Mutational analysis of a minibinder designed against a bacterial SUF system NifU family protein

The target was a bacterial NifU family protein of the SUF system, which assembles iron-sulfur clusters. The sequence used may represent one domain of the protein. The binding site was a largely helical surface on which hydrophobic and acidic side chains lay close together.

Target sequence: MDKLQGGSFGGVDDLYREVILDHFKSPHNKGKLKNANTHSEGVNPLCGDQISVMLLIENDSIKEVKFEGHGCAISQSAASMMTDVIKGRLIKDVKELSATFKKIFGIEDPEYTTTAPLDEIGDAVALEGVRKYPVRIKCALLSWNTLLESIKNHEKKEGSL

Starting binder, 68 residues in three helices: NPDEEFARQARRAFTRAVLIAMFQGSKRDARRRVRRLAKKLKSESGPRRRRRVEELKAEFFEIIRQMQ

Predicted complex (target, then binder):
């Protein structure tokens, strides 16, 4: 947020900022999930940002999702945006969304190579504006990497490889 | 307020459309997406909401025009 305020002003920068600030100040799906059956926690060792992702996974679908955490506006807004787009989705589709999100930063996921249409990542497209700040890209990825770890924990319990 | 919520959601949809198009490097595509979205939203709306959609369309055309 503070780095974005120091950049050039123009239509696109204002659009990025507006979406990010809305999710930071009024996060979606933040809180505890009482009926979660899958959980993971991620920490960004560079800045200490922390995200917990709690899921209710049934029939290979994410039925409910919540997150908790603290950190910079980028990590918290990314988590909020992420929860909006993954709710109700099949795990297979969520993996494709994660790969699509990483590609806005030029990152190829070595494990999940199939991507979804860019239109399907919703508000998370606003985090593209972070690509010029490499240290902040790790903040943007924290929630998604934590999500993928939660899914791996679920798949281990189901005996999948 | 339902009309304010409609306007917020419409603004967000225009924002996403422009950001996607500009990531792909095309002001022409951004304008096309805004025009198409405005038409769709107006067809689903009464007069008050159609007026708000026209205001948003004009705002976003100006934003696109000022982009580099």
């Amino acid at each position: 947020m503070d780095k974005l305020q120091g950049g050039s002003f123009g239509g696109v920068d204002d659009l990025y900022r507006e979406v990010i600030l809305d999710h930071f100040k009024s996060p979606h799906n933040k809180g505890k999930l009482k009926n979660a059956n899958t959980h993971s926690e991620g920490v960004n060792p560079l800045c200490g940002d922390q995200i917990s992702v709690m899921l209710l996974i049934e029939n290979d679908s994410i039925k409910e999702v919540k997150f908790e955490g603290h950190g910079c506006a980028i990590s918290q807004s990314a988590a909020s945006m992420m929860t909006d787009v993954i709710k109700g989705r099949l795990i297979k589709d969520v993996k494709e969304l994660s790969a699509t999100f990483k590609k806005i930063f030029g990152i190829e996921d070595p494990e999940y190579t199939t991507t979804a249409p860019l239109d399907e990542i919703g508000d998370a497209v606003a985090l593209e504006g972070v690509r010029k700040y490499p240290v902040r890209i790790k903040c943007a990825l924290l929630s998604w990497n934590t999500l993928l770890e939660s899914i791996k924990n679920h798949e281990k319990k189901e005996g999948s490889l | 307020n339902p009309d304010e919520e409609f306007a917020r959601q419409a603004r967000r949809a225009f924002t996403r459309a422009v950001l996607i198009a500009m990531f792909q490097g095309s002001k022409r595509d951004a304008r096309r997406r805004v025009r198409r979205l405005a038409k769709k939203l107006k067809s689903e709306s009464g007069p008050r909401r159609r007026r708000r959609v026209e205001e948003l369309k004009a705002e976003f055309f100006e934003i696109i025009r000022q982009m580099q």

In the starting complex, the binder's first helix made most of the contacts. It lay across target Leu15, Tyr16, Val19, Ile104, Leu118, Val125 and Ala126, and reached the acidic Glu18, Asp22, Asp119, Asp123 and Glu128. The second helix approached target Asp119, while the third helix and the tail after it covered target Gly11, Val12 and Leu15.

All structures were computed, and every outcome reflects a prediction about the interface, not an affinity measurement. Each trial was made from, and compared with, the best design so far, termed the parent.

Trial 1. Glycine 46, in a binder loop with no persistent target contact, was mutated to serine. The variant outperformed the starting design in silico and became the parent. Ser46 also stayed clear of the target, so the contacts did not explain the gain. Serine is less flexible than glycine and may have steadied the loop.

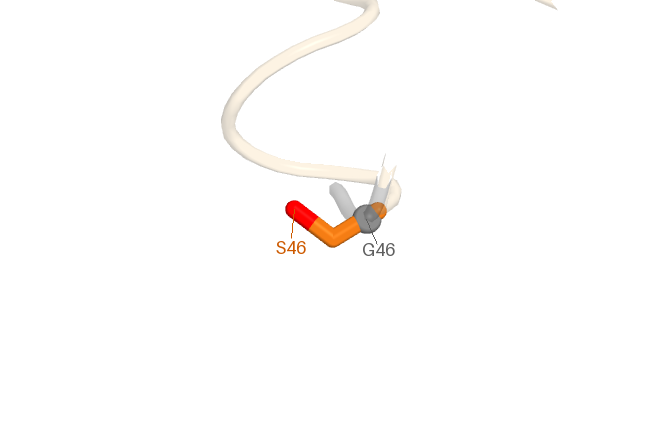
Glycine 46 to serine, with the old side chain in gray and the new one in orange; target residues, blue in the close-ups, are too distant to appear here. The close-ups each come from a single predicted structure, whose polar contacts are dashed; the text goes by what most predictions agree on, which may be fewer bonds.

Trial 2. Arginine 12, in the binder's first helix, was mutated to leucine. The arginine had rested against target Val19 and Asp123 and formed salt bridges with Asp22 and Asp123. The mutation was predicted to be strongly deleterious and was discarded. The variant could not be placed reliably on the target. Leucine can offer a greasy surface to a valine but cannot pair with carboxylates, so the loss of the arginine's charge and reach was the likely cause.

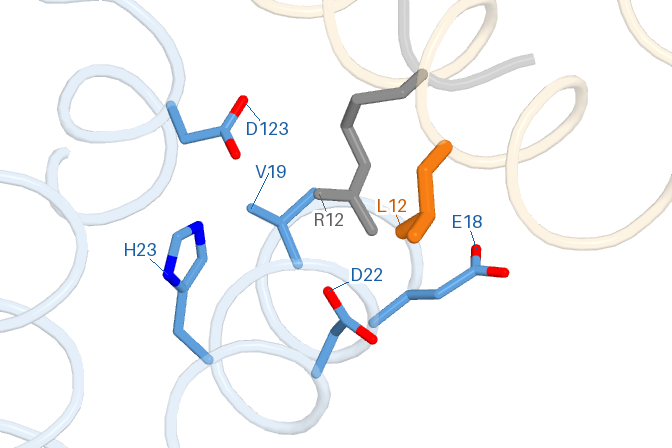
Arginine 12 to leucine, shown with target Glu18, Val19, Asp22, His23 and Asp123.

Trial 3. Isoleucine 20 of the first helix, which had contacted target Leu118, Asp119 and Val125, was mutated to tyrosine. This design underperformed the parent in silico, and Ile20 was retained. Tyr20 kept the same neighbors and added hydrogen bonds to the backbone of target Asp119 and Gly122, but the salt bridge between binder Arg33 and target Asp119 disappeared. The larger ring may have disturbed that pairing at a cost the new hydrogen bonds did not repay.

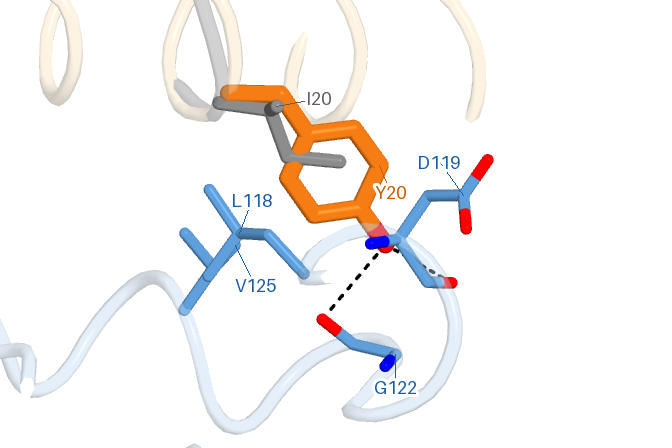
Isoleucine 20 to tyrosine, shown with target Leu118, Asp119, Gly122 and Val125.

Trial 4. Threonine 15, a first-helix residue that had touched only target Leu15, was mutated to isoleucine. The mutation was predicted to be beneficial and was carried forward. Ile15 remained against target Leu15 and extended to Glu18 and Val19. Isoleucine keeps the branched shape of threonine while replacing its hydroxyl with hydrocarbon, which probably suited the leucine and valine opposite. It is also generally better accommodated in a helix.

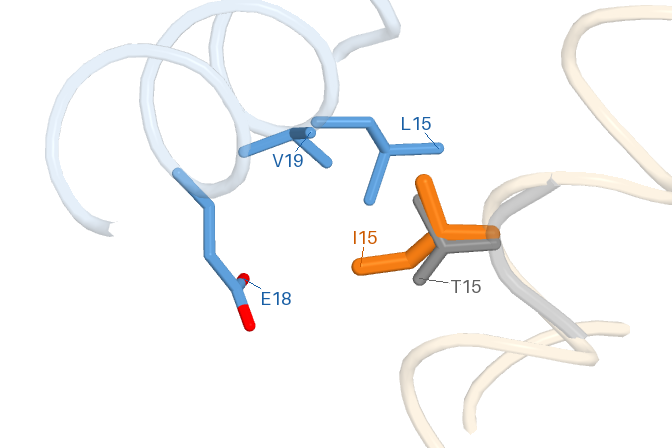
Threonine 15 to isoleucine, shown with target Leu15, Glu18 and Val19.

Trial 5. Three binder mutations were combined: leucine 19 to glycine, phenylalanine 60 to tyrosine and isoleucine 63 to valine. Leu19, in the first helix, had nestled among target Leu15, Tyr16, Val125 and Ala126, while Phe60 and Ile63 had met target Leu15 from the third helix. The combination was predicted to be very harmful and was not kept. No dependable binding arrangement emerged. Glycine would leave a hydrophobic cavity and loosen the helix, making it a plausible cause, although the three effects could not be separated.

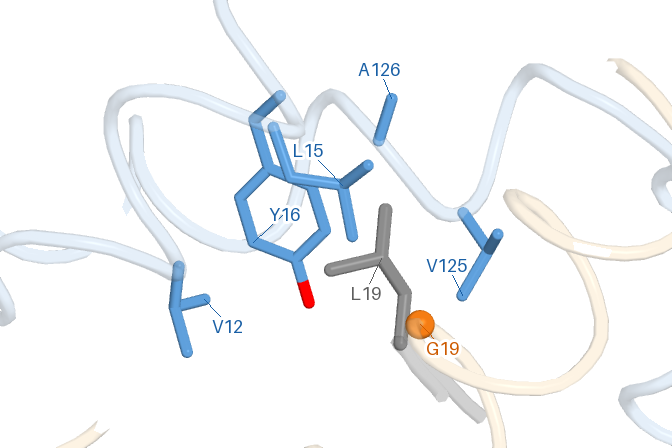
Leucine 19 to glycine, shown with target Val12, Leu15, Tyr16, Val125 and Ala126.

Trial 6. Leucine 19 was mutated to glutamine, isoleucine 63 to threonine and glutamine 66 to aspartate. The first two positions had shared target Leu15, with Leu19 also reaching Tyr16, Val125 and Ala126; Gln66, in the third helix, had no regular partner. In silico, the variant underperformed by a wide margin, and the parent stood. Gln19 lost target Leu15 while keeping its other neighbors, Thr63 touched target Gly11 instead of Leu15, and Asp66 made no lasting contact. Binder Ile15 also lost target Glu18. Together, the polar replacements appeared to have stripped hydrophobic cover from target Leu15.

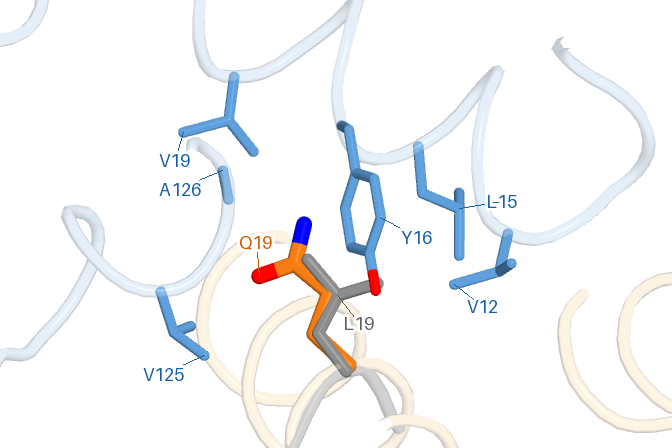
Leucine 19 to glutamine, shown with target Val12, Leu15, Tyr16, Val19, Val125 and Ala126.

Trial 7. Leucine 19 and phenylalanine 23 were each mutated to tryptophan, and isoleucine 63 to histidine. Leu19 and Ile63 had flanked target Leu15, and Phe23, a helical turn beyond Leu19, had lain against target Ile104, Leu118 and Glu128. The set was predicted to be severely deleterious and was dropped. The modelled complex was too uncertain for contacts to be assigned. The bulky indole rings may have overfilled the interface, or the histidine may have been too polar for its surroundings; no mutation was isolated.

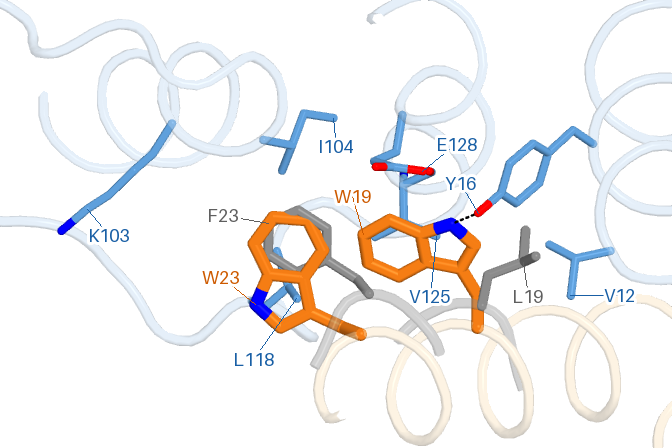
Leucine 19 and phenylalanine 23 to tryptophan, shown with target Val12, Tyr16, Lys103, Ile104, Leu118, Val125 and Glu128.

Trial 8. Phenylalanine 23 was mutated to tyrosine, phenylalanine 60 to methionine and methionine 67 to alanine. Phe23 had contacted target Ile104, Leu118 and Glu128, Phe60 had contacted target Leu15, and Met67, in the tail, had covered target Val12. The resulting design outperformed the parent in silico, and all three mutations were adopted. Tyr23 preserved the ring's contacts and added a hydrogen bond to the backbone of target Lys103. Met60 stayed against target Leu15, and Ala67 only grazed Val12, which binder Ile63 now reached. Binder Ile15 lost its contact with target Glu18. Either the hydrogen bond or a closer fit of the third helix could have contributed, but the gain belonged to the set as a whole.

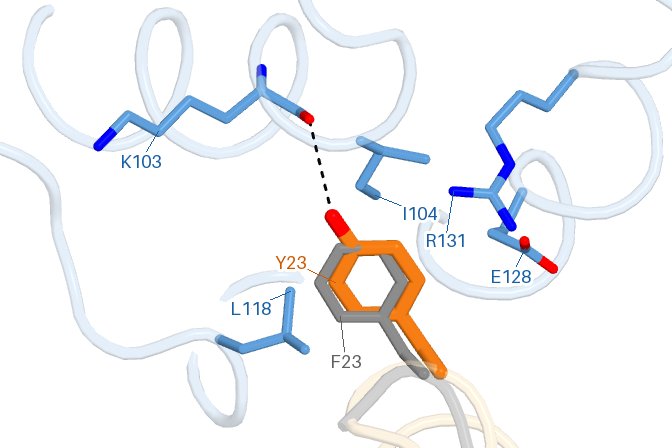
Phenylalanine 23 to tyrosine, shown with target Lys103, Ile104, Leu118, Glu128 and Arg131.

Trial 9. Alanine 17, a first-helix residue without a consistent target contact, was mutated to glutamine. The change was predicted to be neutral, and the parent was kept. Gln17 merely brushed target Asp119, apparently too lightly to matter.

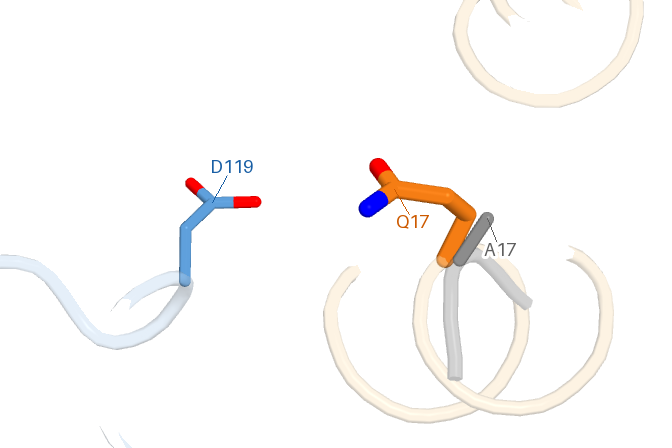
Alanine 17 to glutamine, shown with target Asp119.

Trial 10. Tyrosine 23 was mutated to glutamine, and arginine 28 and lysine 57 each to glutamate. Tyr23 had bonded to the backbone of target Lys103 and contacted Ile104, Leu118 and Glu128. Arg28 and Lys57, in the second and third helices, had not engaged the target. The combination was predicted to be harmless but brought no gain and was not adopted. Gln23 retained target Leu118 and Glu128 while losing Ile104 and the hydrogen bond. Neither glutamate engaged the target, which probably explained why the charge reversals were tolerated.

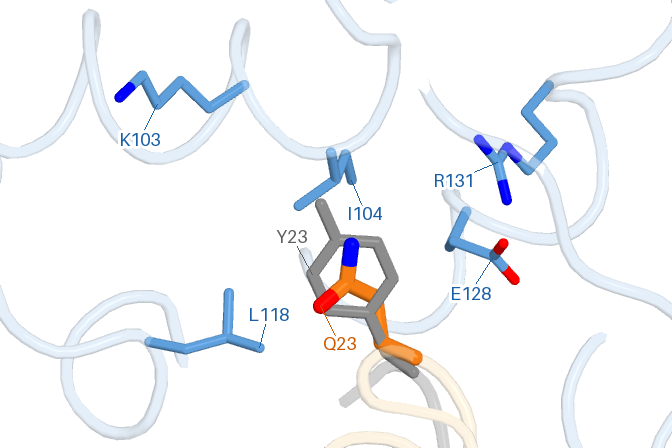
Tyrosine 23 to glutamine, one of this trial's three mutations, shown with target Lys103, Ile104, Leu118, Glu128 and Arg131.

Trial 11. Tyrosine 23 was mutated to glutamine alone, removing the ring that had reached target Lys103 and Ile104. The variant performed on a par with the parent in silico and did not replace it. Gln23 again contacted only target Leu118 and Glu128. The hydrogen bond to Lys103 therefore seemed dispensable, which argued against it as the source of the gain in trial 8.

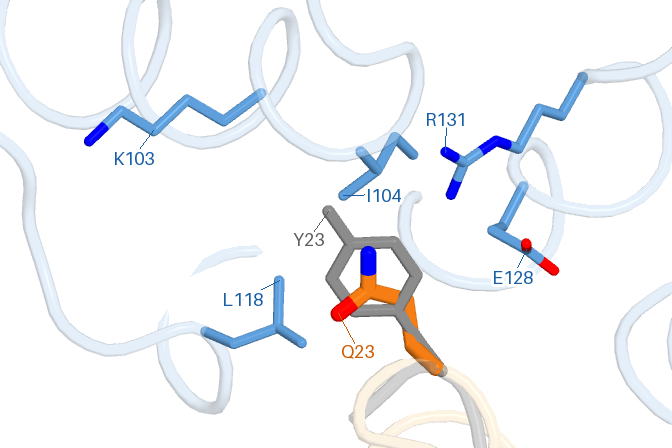
Tyrosine 23 to glutamine as a single mutation, shown with target Lys103, Ile104, Leu118, Glu128 and Arg131.

Trial 12. Glutamine 66, which had no stable target contact from its place in the third helix, was mutated to arginine. The predicted effect was neutral, so Gln66 remained. Arg66 likewise found no partner, suggesting that added positive charge offered little without an acidic residue to pair with.

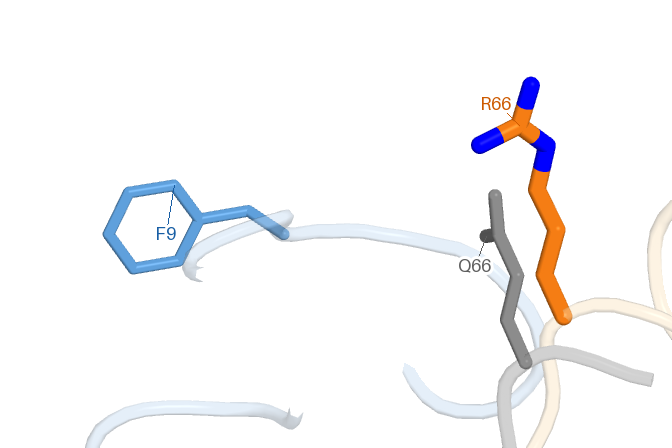
Glutamine 66 to arginine, shown with target Phe9.

Trial 13. Leucine 19, seated among target Leu15, Tyr16, Val125 and Ala126, was mutated to glutamine with no accompanying change. The mutation was predicted to be highly deleterious and was rejected. Gln19 still met target Tyr16, Val125 and Ala126, but both it and the neighboring binder Val18 lost target Leu15. A polar amide was presumably a poor substitute for leucine in this hydrophobic pocket, and this mutation alone could have accounted for the outcome of trial 6.

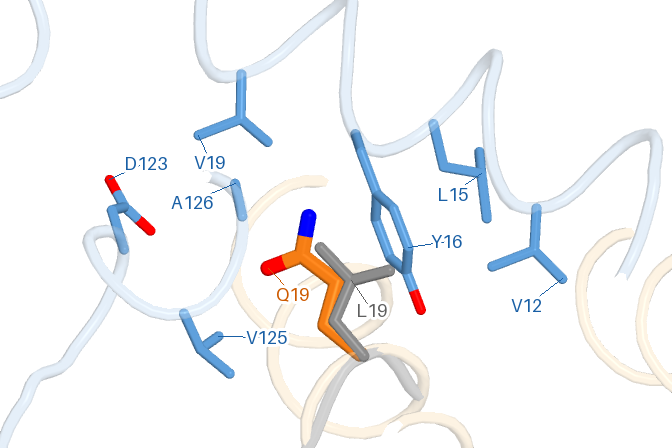
Leucine 19 to glutamine, shown with target Val12, Leu15, Tyr16, Val19, Asp123, Val125 and Ala126.

Trial 14. Arginine 11 was mutated to alanine, arginine 16 to glutamine and arginine 33 to tyrosine. These binder residues had formed salt bridges with target Glu18, Asp123 and Asp119, respectively, and Arg16 had also lain against Gly122. The variant greatly underperformed the parent in silico and was set aside. Ala11 made only a glancing contact with target Leu4, and Tyr33 had no regular partner. Gln16 kept target Gly122 and hydrogen-bonded to Asp123, while binder Met60 lost target Leu15. The loss of charge pairing across an acidic surface was the likely explanation, though each arginine's share was unresolved.

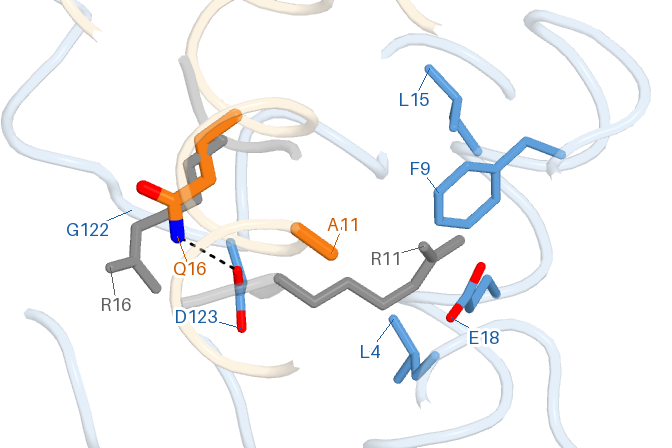
Arginine 16 to glutamine and arginine 11 to alanine, shown with target Leu4, Phe9, Leu15, Glu18, Gly122 and Asp123.

Trial 15. Tyrosine 23, which had contacted target Ile104, Leu118 and Glu128 and the Lys103 backbone, was mutated to leucine. This was predicted to be harmless, with no advantage over the parent, which was retained. Leu23 reproduced the packing without the hydrogen bond, indicating that an aromatic ring was probably not required.

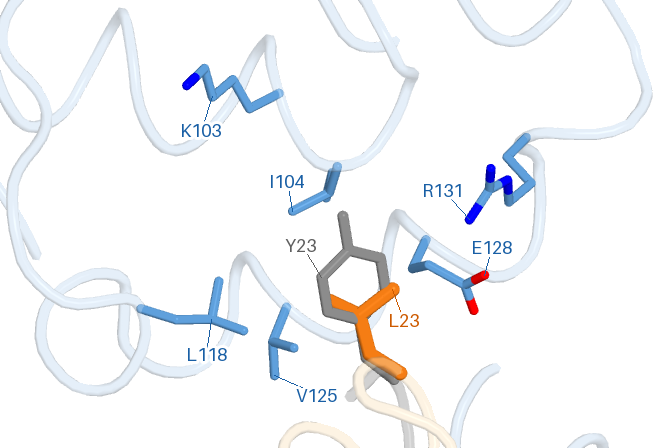
Tyrosine 23 to leucine, shown with target Lys103, Ile104, Leu118, Val125, Glu128 and Arg131.

Trial 16. Tyrosine 23 was mutated to serine, greatly shortening the side chain that had spanned target Lys103, Ile104, Leu118 and Glu128. In silico, the variant and the parent were comparable, and the tyrosine stayed. Ser23 touched only target Glu128. Since glutamine, leucine and serine were all tolerated, this position appeared to contribute little despite the tyrosine's extensive contacts.

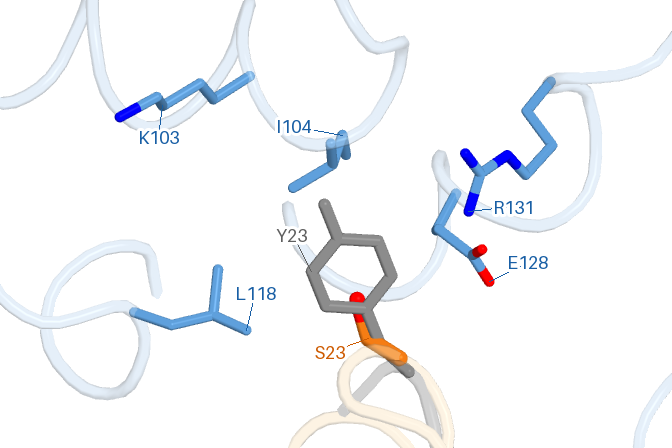
Tyrosine 23 to serine, shown with target Lys103, Ile104, Leu118, Glu128 and Arg131.

Trial 17. Arginine 8 was mutated to lysine, arginine 11 to glutamine and alanine 67 to isoleucine. Arg8, early in the first helix, had no lasting target contact; Arg11 had paired with target Glu18, and Ala67 had skimmed target Val12. The mutations were predicted to be very harmful together, and none was kept. Lys8 remained unengaged, Gln11 only faintly touched target Phe9 and Glu18, and Ile67 settled against target Val12. As in trial 14, a large decline accompanied loss of the Glu18 salt bridge. This implicated Arg11, although it was never mutated alone.

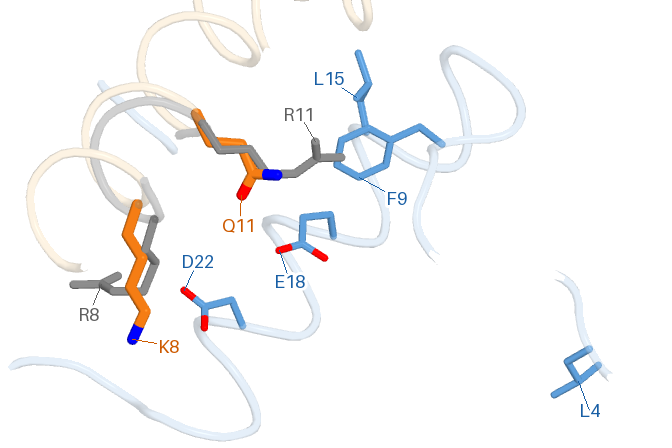
Arginine 11 to glutamine and arginine 8 to lysine, shown with target Leu4, Phe9, Leu15, Glu18 and Asp22.

Trial 18. Arginine 8 was mutated to tyrosine, and arginine 52 and glutamine 66, both in the third helix, to methionine. None of the original residues had consistently touched the target. The set was predicted to be neutral and was not carried forward. Tyr8 lay against target Asp22 and hydrogen-bonded to it, while the methionines made no sustained contact. The new bond may have added little because it lay at the edge of the site, where water competes for polar groups.

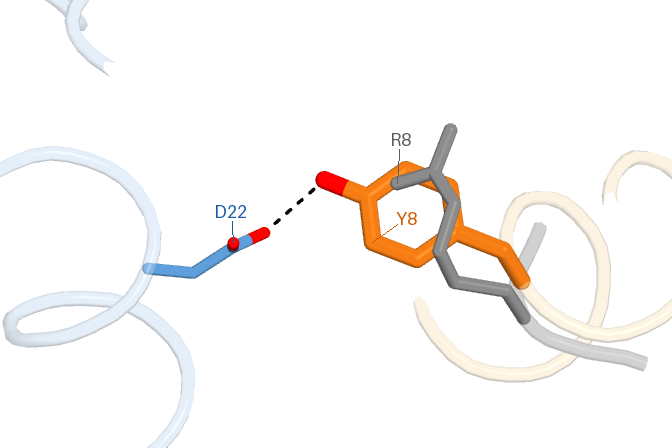
Arginine 8 to tyrosine, shown with target Asp22.

Trial 19. Leucine 19 was mutated to asparagine, exchanging the side chain that had contacted target Leu15, Tyr16, Val125 and Ala126 for a polar one of similar size. The design underperformed sharply in silico, and the parent was retained. Asn19 kept only target Tyr16. Binder Arg16 no longer lay closely against target Asp123, and binder Met22 gained a contact with target Val12, suggesting a small shift of the helix. As with glutamine, the pocket appeared to need hydrocarbon that an amide could not supply.

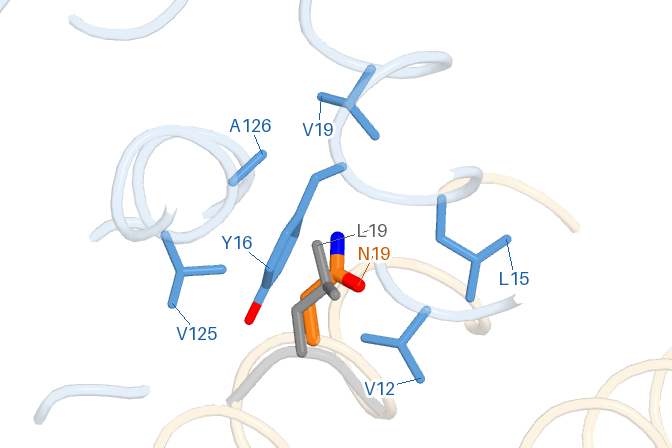
Leucine 19 to asparagine, shown with target Val12, Leu15, Tyr16, Val19, Val125 and Ala126.

The best design overall was the one obtained in trial 8. It carried threonine 15 to isoleucine, phenylalanine 23 to tyrosine, glycine 46 to serine, phenylalanine 60 to methionine and methionine 67 to alanine. It far outperformed the starting design in silico, and its interface was predicted with confidence.

Final binder sequence: NPDEEFARQARRAFIRAVLIAMYQGSKRDARRRVRRLAKKLKSESSPRRRRRVEELKAEMFEIIRQAQ

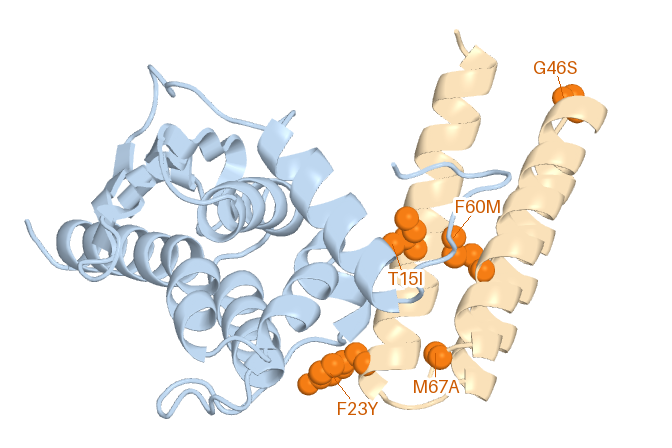
The whole final complex, with the target in pale blue, the binder in pale orange and the side chains that differ from the start as orange spheres.

The predictions favored a hydrophobic center bordered by arginines. At the center, binder Leu19 filled the pocket formed by target Leu15, Tyr16, Val125 and Ala126, while binder Ile15, Val18, Met60 and Ile63 surrounded target Leu15. Isoleucine was preferred to threonine at binder position 15 and to tyrosine at position 20. At the border, binder Arg12, paired with target Asp22 and Asp123, had the clearest support. Arg11 opposite Glu18, Arg16 opposite Asp123 and Arg33 opposite Asp119 were supported only by combined mutations, with Arg11 implicated repeatedly.

Binder position 23 accepted aromatic, aliphatic and small or polar side chains, and positions 8, 17, 28, 52, 57 and 66 also tolerated change. Extra hydrogen bonds were not in themselves a reliable route to better predicted binding. The changes to avoid were polar residues at position 19, where glycine and tryptophan also appeared only in strongly disfavored combinations, a bulky ring at position 20, and uncharged replacements for the arginines paired with the target's acidic residues.